The target is a YdhK family protein from Staphylococcus, possibly just one domain of it. The site is formed mostly by loops, where methionine, proline and histidine side chains lie among polar and charged ones. The binder is a helical minibinder of 63 residues.

Target sequence: MKHNDESKVPEDMTSTNEGEFKVGDKVTITAGHMPGMKGAEATVKGAYKTYAYVVSYKPTNGNEKVSNHKWVVNEEIKDAPKDGFSKGDTVKLEANHMSGMKGATANIDNVKKTTVYVVDYKSKDNGKIIKNHKWMTGNELKAR

Starting binder: MEEKLDRVGKKLKKYQGAGHYVKIAKNYIRKGKLKELIQYLDNAAESYPDYYEIISIILKALR

The predicted pose of the binder on its target:
């Protein structure tokens, strides 16, 4: 089995058709995690069943705490149990969405057992295409 | 220069992870390491494409 180079997701993610959106769907992002994201036109590149977490952590290469980061998934956390972590748990991140995230000790602020999506989106600020953005939940997308 | 970074930091405050990069930038500037900062930020934008826009805004403030 070949790993998928179009989406840099953990290889142990479970693809799903159970969510509202499917690969190839055209959607609008309603969340504003990043500049230019809110209202952006996006395309679903992957859909996976997992536990999605809001996390807070101090990056390994800095002192400015990242609070309430949405999202990391169960497969991106060291020693993750099959039935997920609970709010209040302290974990070690294997996710590397930004510098200093991988290896940081994080607190679980919230958990959702849900479908998560990888998207390509066009920034509302500058028109740049951001490819394979991880992660969006269904509540953060609407049909276009 | 630090004044521009303060304004940029306020503008980006609501975006997750932006404060981290602004703080790194301020620390390099305080140490007089502007050249090293620019190299760090260029590498970070390449390594973490989701943060390209945040990093670009910081880089623009340094010029």
């Amino acid at each position: 089995m070949k790993h998928n180079d179009e989406s840099k997701v953990p290889e142990d993610m479970t693809s799903t058709n159970e969510g509202e959106f499917k690969v190839g769907d055209k959607v609008t992002i309603t969340a504003g995690h990043m500049p230019g994201m809110k209202g952006a036109e996006a395309t679903v590149k992957g859909a996976y069943k997992t536990y999605a977490y809001v996390v807070s952590y101090k990056p390994t290469n800095g002192n400015e705490k990242v609070s309430n980061h949405k999202w990391v998934v169960n497969e991106e956390i060291k020693d993750a149990p099959k039935d997920g972590f609970s709010k209040g748990d302290t974990v070690k991140l294997e996710a590397n969405h930004m510098s200093g995230m991988k290896g940081a000790t994080a607190n679980i602020d919230n958990v959702k057992k849900t479908t998560v999506y990888v998207v390509d989106y066009k920034s509302k600020d500058n028109g740049k295409i951001i490819k394979n953005h991880k992660w969006m939940t269904g509540n953060e997308l609407k049909a276009r | 220069m630090e004044e521009k970074l303060d304004r940029v930091g306020k503008k980006l405050k609501k975006y997750q992870g932006a404060g981290h990069y602004v703080k790194i930038a301020k620390n390099y500037i305080r140490k007089g390491k502007l050249k090293e900062l620019i190299q760090y930020l260029d590498n970070a934008a390449e390594s973490y494409p989701d943060y390209y826009e945040i990093i670009s805004i910081i880089l623009k403030a340094l010029r």

All structures and binding effects described here are computational predictions, and none has been measured. Every mutation is in the binder, and each mutant is built on and compared with the baseline, the best design so far.

As far as binding the target goes, G19→S + K23→N is predicted to be beneficial. Both positions lie in helix 2, near the target's E64. K23 packs against that glutamate, whereas N23 only grazes it, and S19 loses even the glycine's faint contact. The contacts do not explain the gain, but the pair enters the baseline.

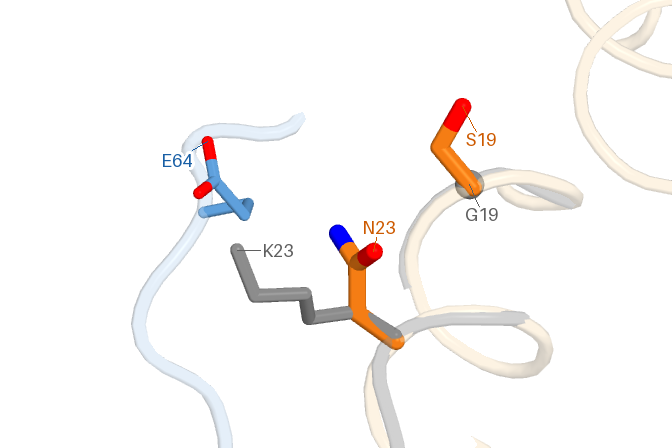
G19→S and K23→N beside target E64, with old side chains in gray, new ones in orange and target residues in blue. In every panel, a dashed line is a polar contact in that particular model; the text counts only contacts that most of the models share.

Computed for Q16→R + Y40→K + Y48→P + E53→S: much weaker binding. The mutant cannot be placed reliably on the target, so we can only read what it gives up. Q16, in a binder loop, hydrogen-bonds to the target's H69 and to the backbones of H33 and K70. Y48, in another loop, lies against the target's N96, H97, M98 and S99. Y40 hydrogen-bonds to target N61 and S99, and E53 rests on target P35 and D125. With so much disturbed, no single mutation can be blamed.

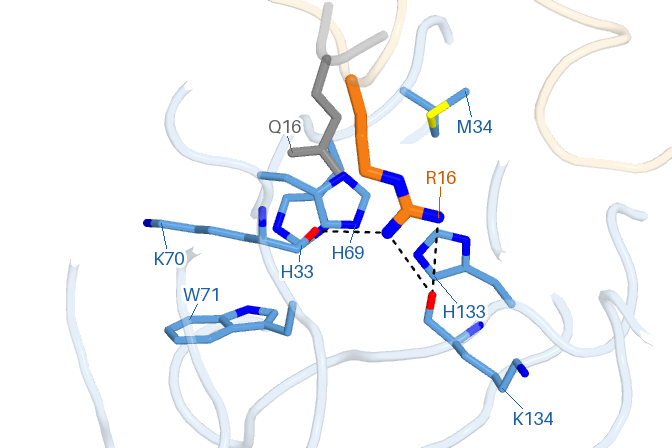
Q16→R among target residues including H33, H69 and K70.

Here H20→Y + I24→R + Y51→D + Y52→F sharply lowers predicted binding and leaves the docking uncertain. In the baseline, H20 sits against the target's P59, N61 and M98, with I24 at the fringe and Y52 against target K128. Y51, in helix 4, packs on the target's M34 and M98. Methionines suit an aromatic partner far more than a charged aspartate, which makes Y51→D a plausible but unproven cause.

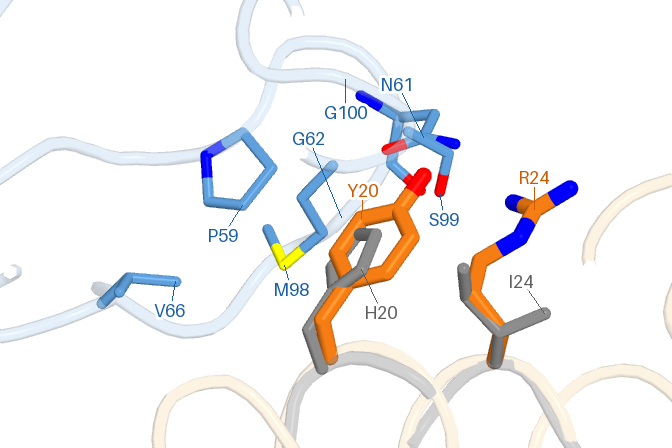
H20→Y and I24→R, laid onto the earlier design's pose, near target P59, N61, M98 and S99.

The Y21→M + Y48→D mutant is expected to bind far less tightly than the baseline, and no dependable complex emerges. Both tyrosines pack on the target's M98 and S99, and Y21 also hydrogen-bonds to S99. Methionine has no hydroxyl to offer, and aspartate cannot cover the surface that a ring does.

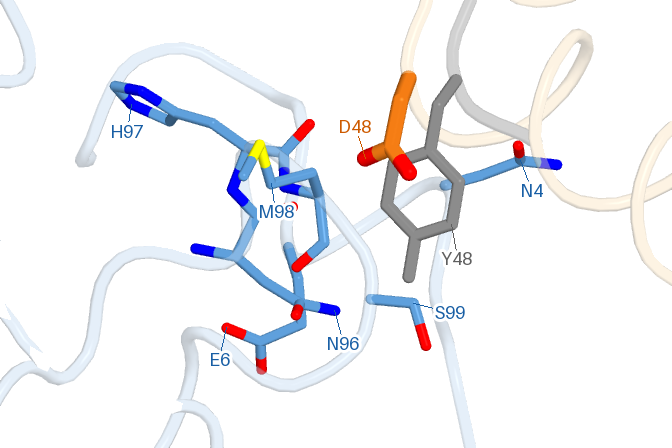
Y48→D beside the target's loop from N96 to S99.

Carrying Y40→F, the modelled complex appears more stable than the baseline. Removing this hydroxyl from helix 3 costs the hydrogen bonds to target N61 and S99, which the ring now only brushes. The binder's H20 and Y21 each lose a hydrogen bond to S99 as well. The contacts alone would suggest a loss, but perhaps the hydroxyl's bonds do not repay the cost of shedding its water. F40 joins the baseline.

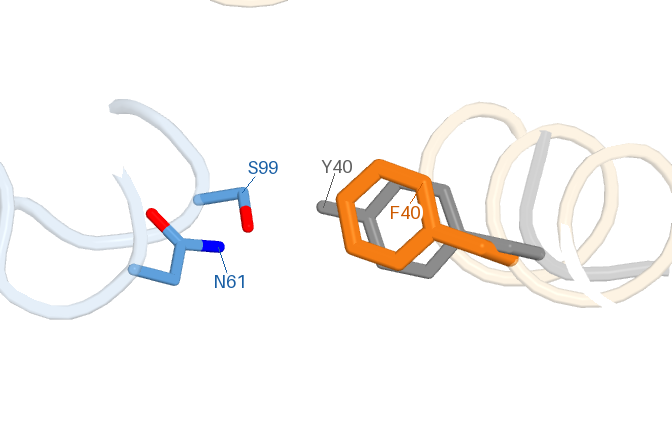
Y40→F next to target N61 and S99.

For predicted binding, S47→T + Y48→L is strongly detrimental. Position 47 stays peripheral with either residue. Leucine at 48 still reaches the target's E6, M98 and S99, but loses the tyrosine's packing on N96 and H97 and its hydrogen bond to N96. Hydrophobicity alone seems insufficient here, although the threonine may share the blame.

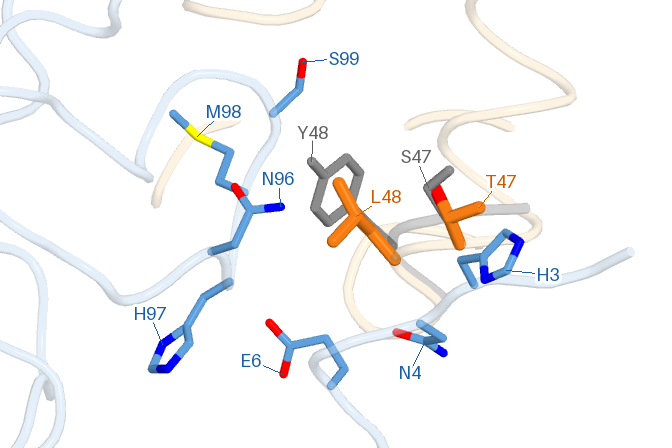
S47→T and Y48→L near target E6 and N96 to S99.

Computed for Y15→F: essentially unaltered binding. Either ring packs from the binder's loop onto the target's M34 and P35, so the hydroxyl appears dispensable. The baseline keeps Y15.

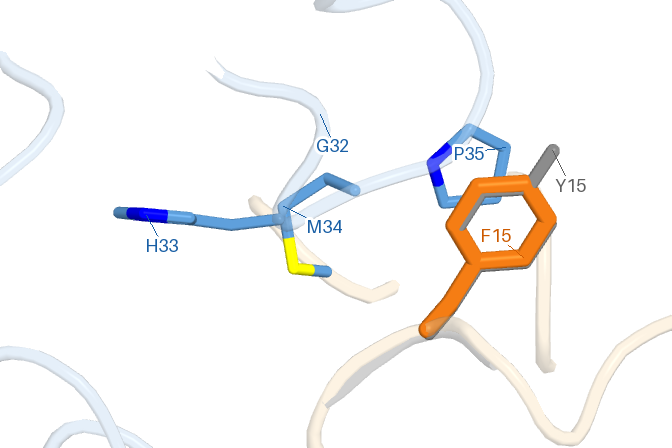
Y15→F against target M34 and P35.

Here Q16→E + Y48→H greatly lowers predicted binding, and the binder finds no convincing placement. Glutamate has glutamine's shape, but its side chain cannot donate a hydrogen bond, which may matter beside the target's H69 and K70 backbone. Histidine is aromatic but shorter than tyrosine and may not span the target's N96 to S99. Either loss could account for the result.

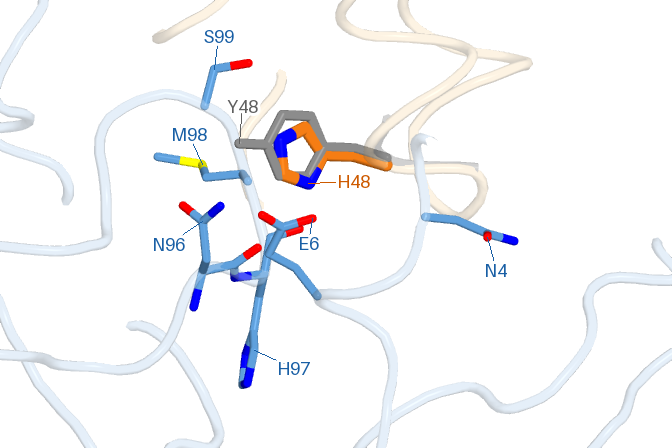
Y48→H facing target N96, H97, M98 and S99.

The complex between the target and the E53→F mutant is predicted to hold less tightly than the baseline. E53, in helix 4, sits near the like charge of target D125, so removing the acid might seem helpful. Phenylalanine still packs on target P35 and D125, while the binder's Y48 loses contact with target E6. A likely reading is that a bulky nonpolar ring is a poor neighbor for an aspartate, which needs water or a polar partner.

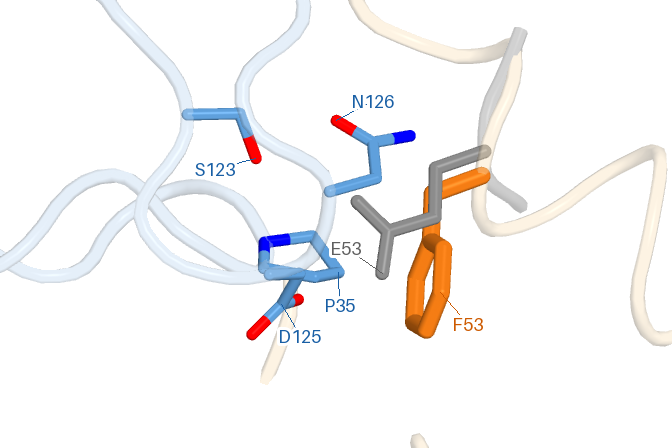
E53→F near target P35, S123, D125 and N126.

With I24→V + D50→S + Y52→E + E53→Q, the modelled complex appears more stable than the baseline. Q53 keeps the packing on target P35 and replaces the repulsion from D125 with a hydrogen bond. E52 forms a salt bridge with target K128, which the tyrosine by now only skims. S50 preserves a hydrogen bond to target H133, V24 remains marginal, and the binder's N23 shifts its hydrogen bonding from target E64 to N63. The credit cannot be divided, and all four mutations are carried forward.

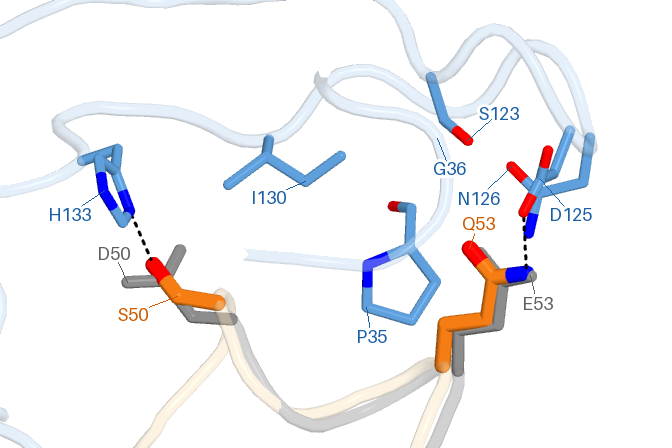
D50→S and E53→Q with target residues including P35, D125 and H133.

As far as binding goes, Y15→M + I54→K is predicted to be very detrimental, leaving no trustworthy pose. Y15 and I54 both cover the target's P35, and Y15 also covers M34. Trading a ring for a flexible chain while bringing in a charge probably spoils this nonpolar patch.

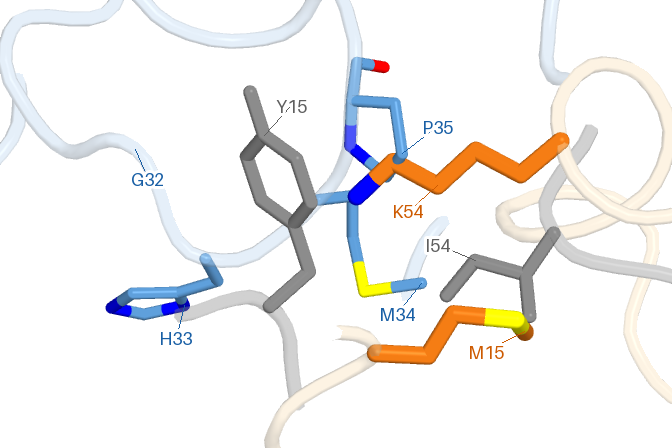
Y15→M and I54→K, laid onto the earlier design's pose, around target M34 and P35.

Computed for V24→A + F40→M + E52→L + Q53→E: much weaker binding. M40 loses the ring's packing on target S99, L52 loses the salt bridge to target K128, and A24 makes little contact. E53 gains a hydrogen bond to target S123 but again sets negative charge beside D125. This fits a preference for a neutral amide at 53 without isolating it.

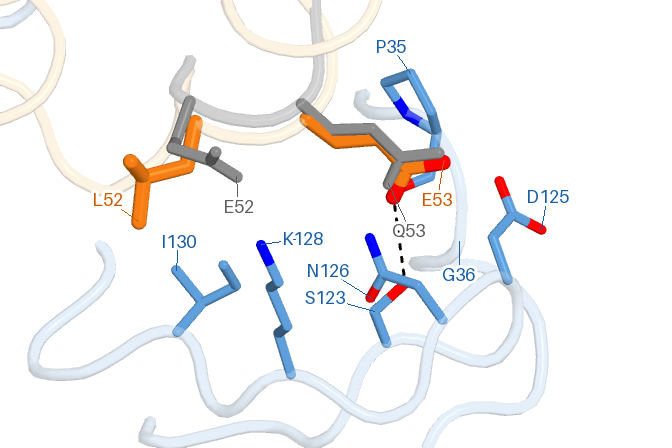
E52→L and Q53→E near target S123, D125 and K128.

Here F40→H + I54→W causes a large drop in predicted binding, with no well-defined complex. Histidine puts polar atoms back where F40 packs on target S99. Tryptophan is hydrophobic, but may be too large for the space I54 fills against target P35.

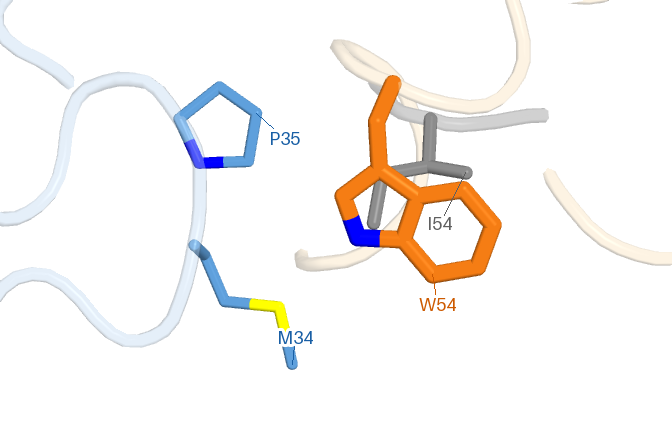
I54→W beside target M34 and P35.

The E52→R mutant is expected to bind about as tightly as the baseline. The salt bridge to target K128 disappears and the arginine finds no lasting partner, while the binder's H20 and Y21 regain hydrogen bonds to target S99. Either these changes offset each other or the salt bridge is worth little. E52 stays.

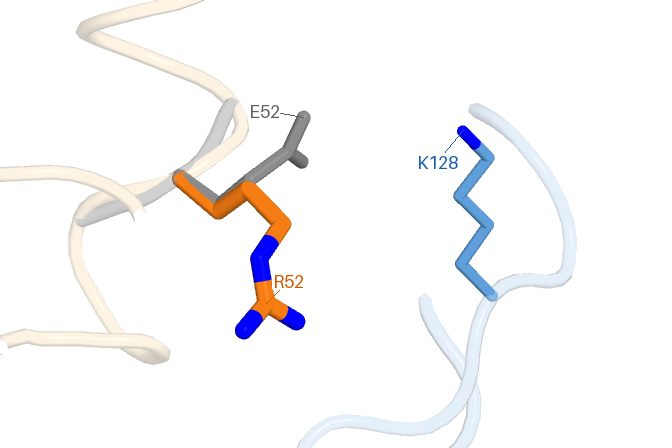
E52→R near target K128.

Carrying Q16→P + Q53→S, the modelled complex appears far less stable, and its arrangement is unresolved. Proline lacks both a backbone NH and a side-chain amide, so it cannot reproduce the hydrogen bonds that Q16 makes with the target's H33, H69 and K70. Serine may also be too short to replace Q53 at target P35 and D125.

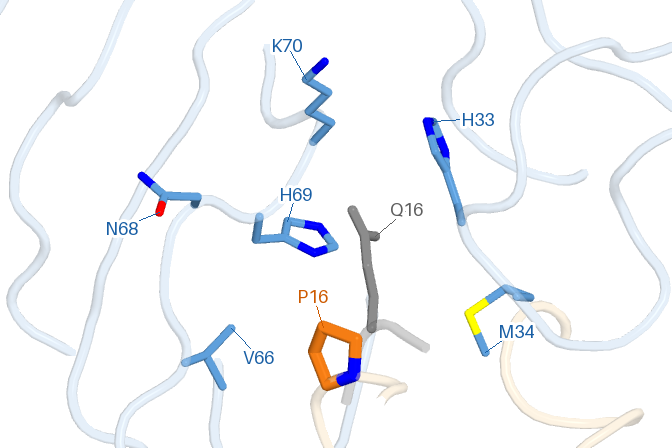
Q16→P among target residues including H33, H69 and K70.

In the prediction, H20→A + N27→E is beneficial for binding. Alanine gives up the histidine's packing on target P59, N61 and M98 and its hydrogen bonds to N61 and the S99 backbone. Position 27 stays at the edge, near target N63. Nearby, however, the binder's S19 now packs on target E64, N23 hydrogen-bonds to that residue's backbone, and Y21 recovers a hydrogen bond to target S99. The smaller side chain may let helix 2 settle more comfortably, though E27 could also contribute. Both mutations are kept.

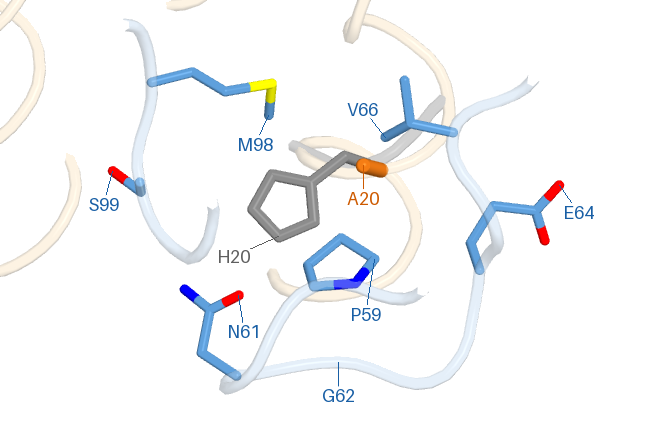
H20→A near target P59, N61, E64, M98 and S99.

This mutant is the best design overall, with a confidently modelled interface and far stronger predicted binding than the start. It carries G19→S + H20→A + K23→N + I24→V + N27→E + Y40→F + D50→S + Y52→E + E53→Q.

Final binder: MEEKLDRVGKKLKKYQGASAYVNVAKEYIRKGKLKELIQFLDNAAESYPSYEQIISIILKALR

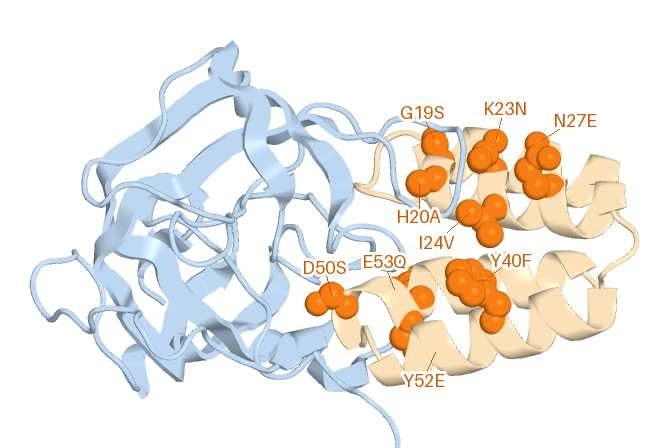
The whole final complex, with the target in pale blue, the binder in pale orange and side chains that differ from the start as orange spheres.

The predictions favor a binder that covers the target's M34, P35 and M98 with nonpolar side chains: tyrosine or phenylalanine at 15, tyrosine at 51 and isoleucine at 54. They also favor Y21 and Y48 along the target's loop from N96 to S99, and Q16 hydrogen-bonded to its H33, H69 and K70. Every mutant that alters 16, 21, 48, 51 or 54 fares much worse, although each carries other mutations too.

Around this core, the predictions prefer phenylalanine to tyrosine at 40. They appear to favor a small residue at 20 and a neutral amide at 53, facing target D125, while position 52 accepts either charge. The changes to avoid are replacing Q16 or the ring at 48, adding charge against the methionine and proline patch, and setting a bulky nonpolar group, or probably an acid, beside target D125.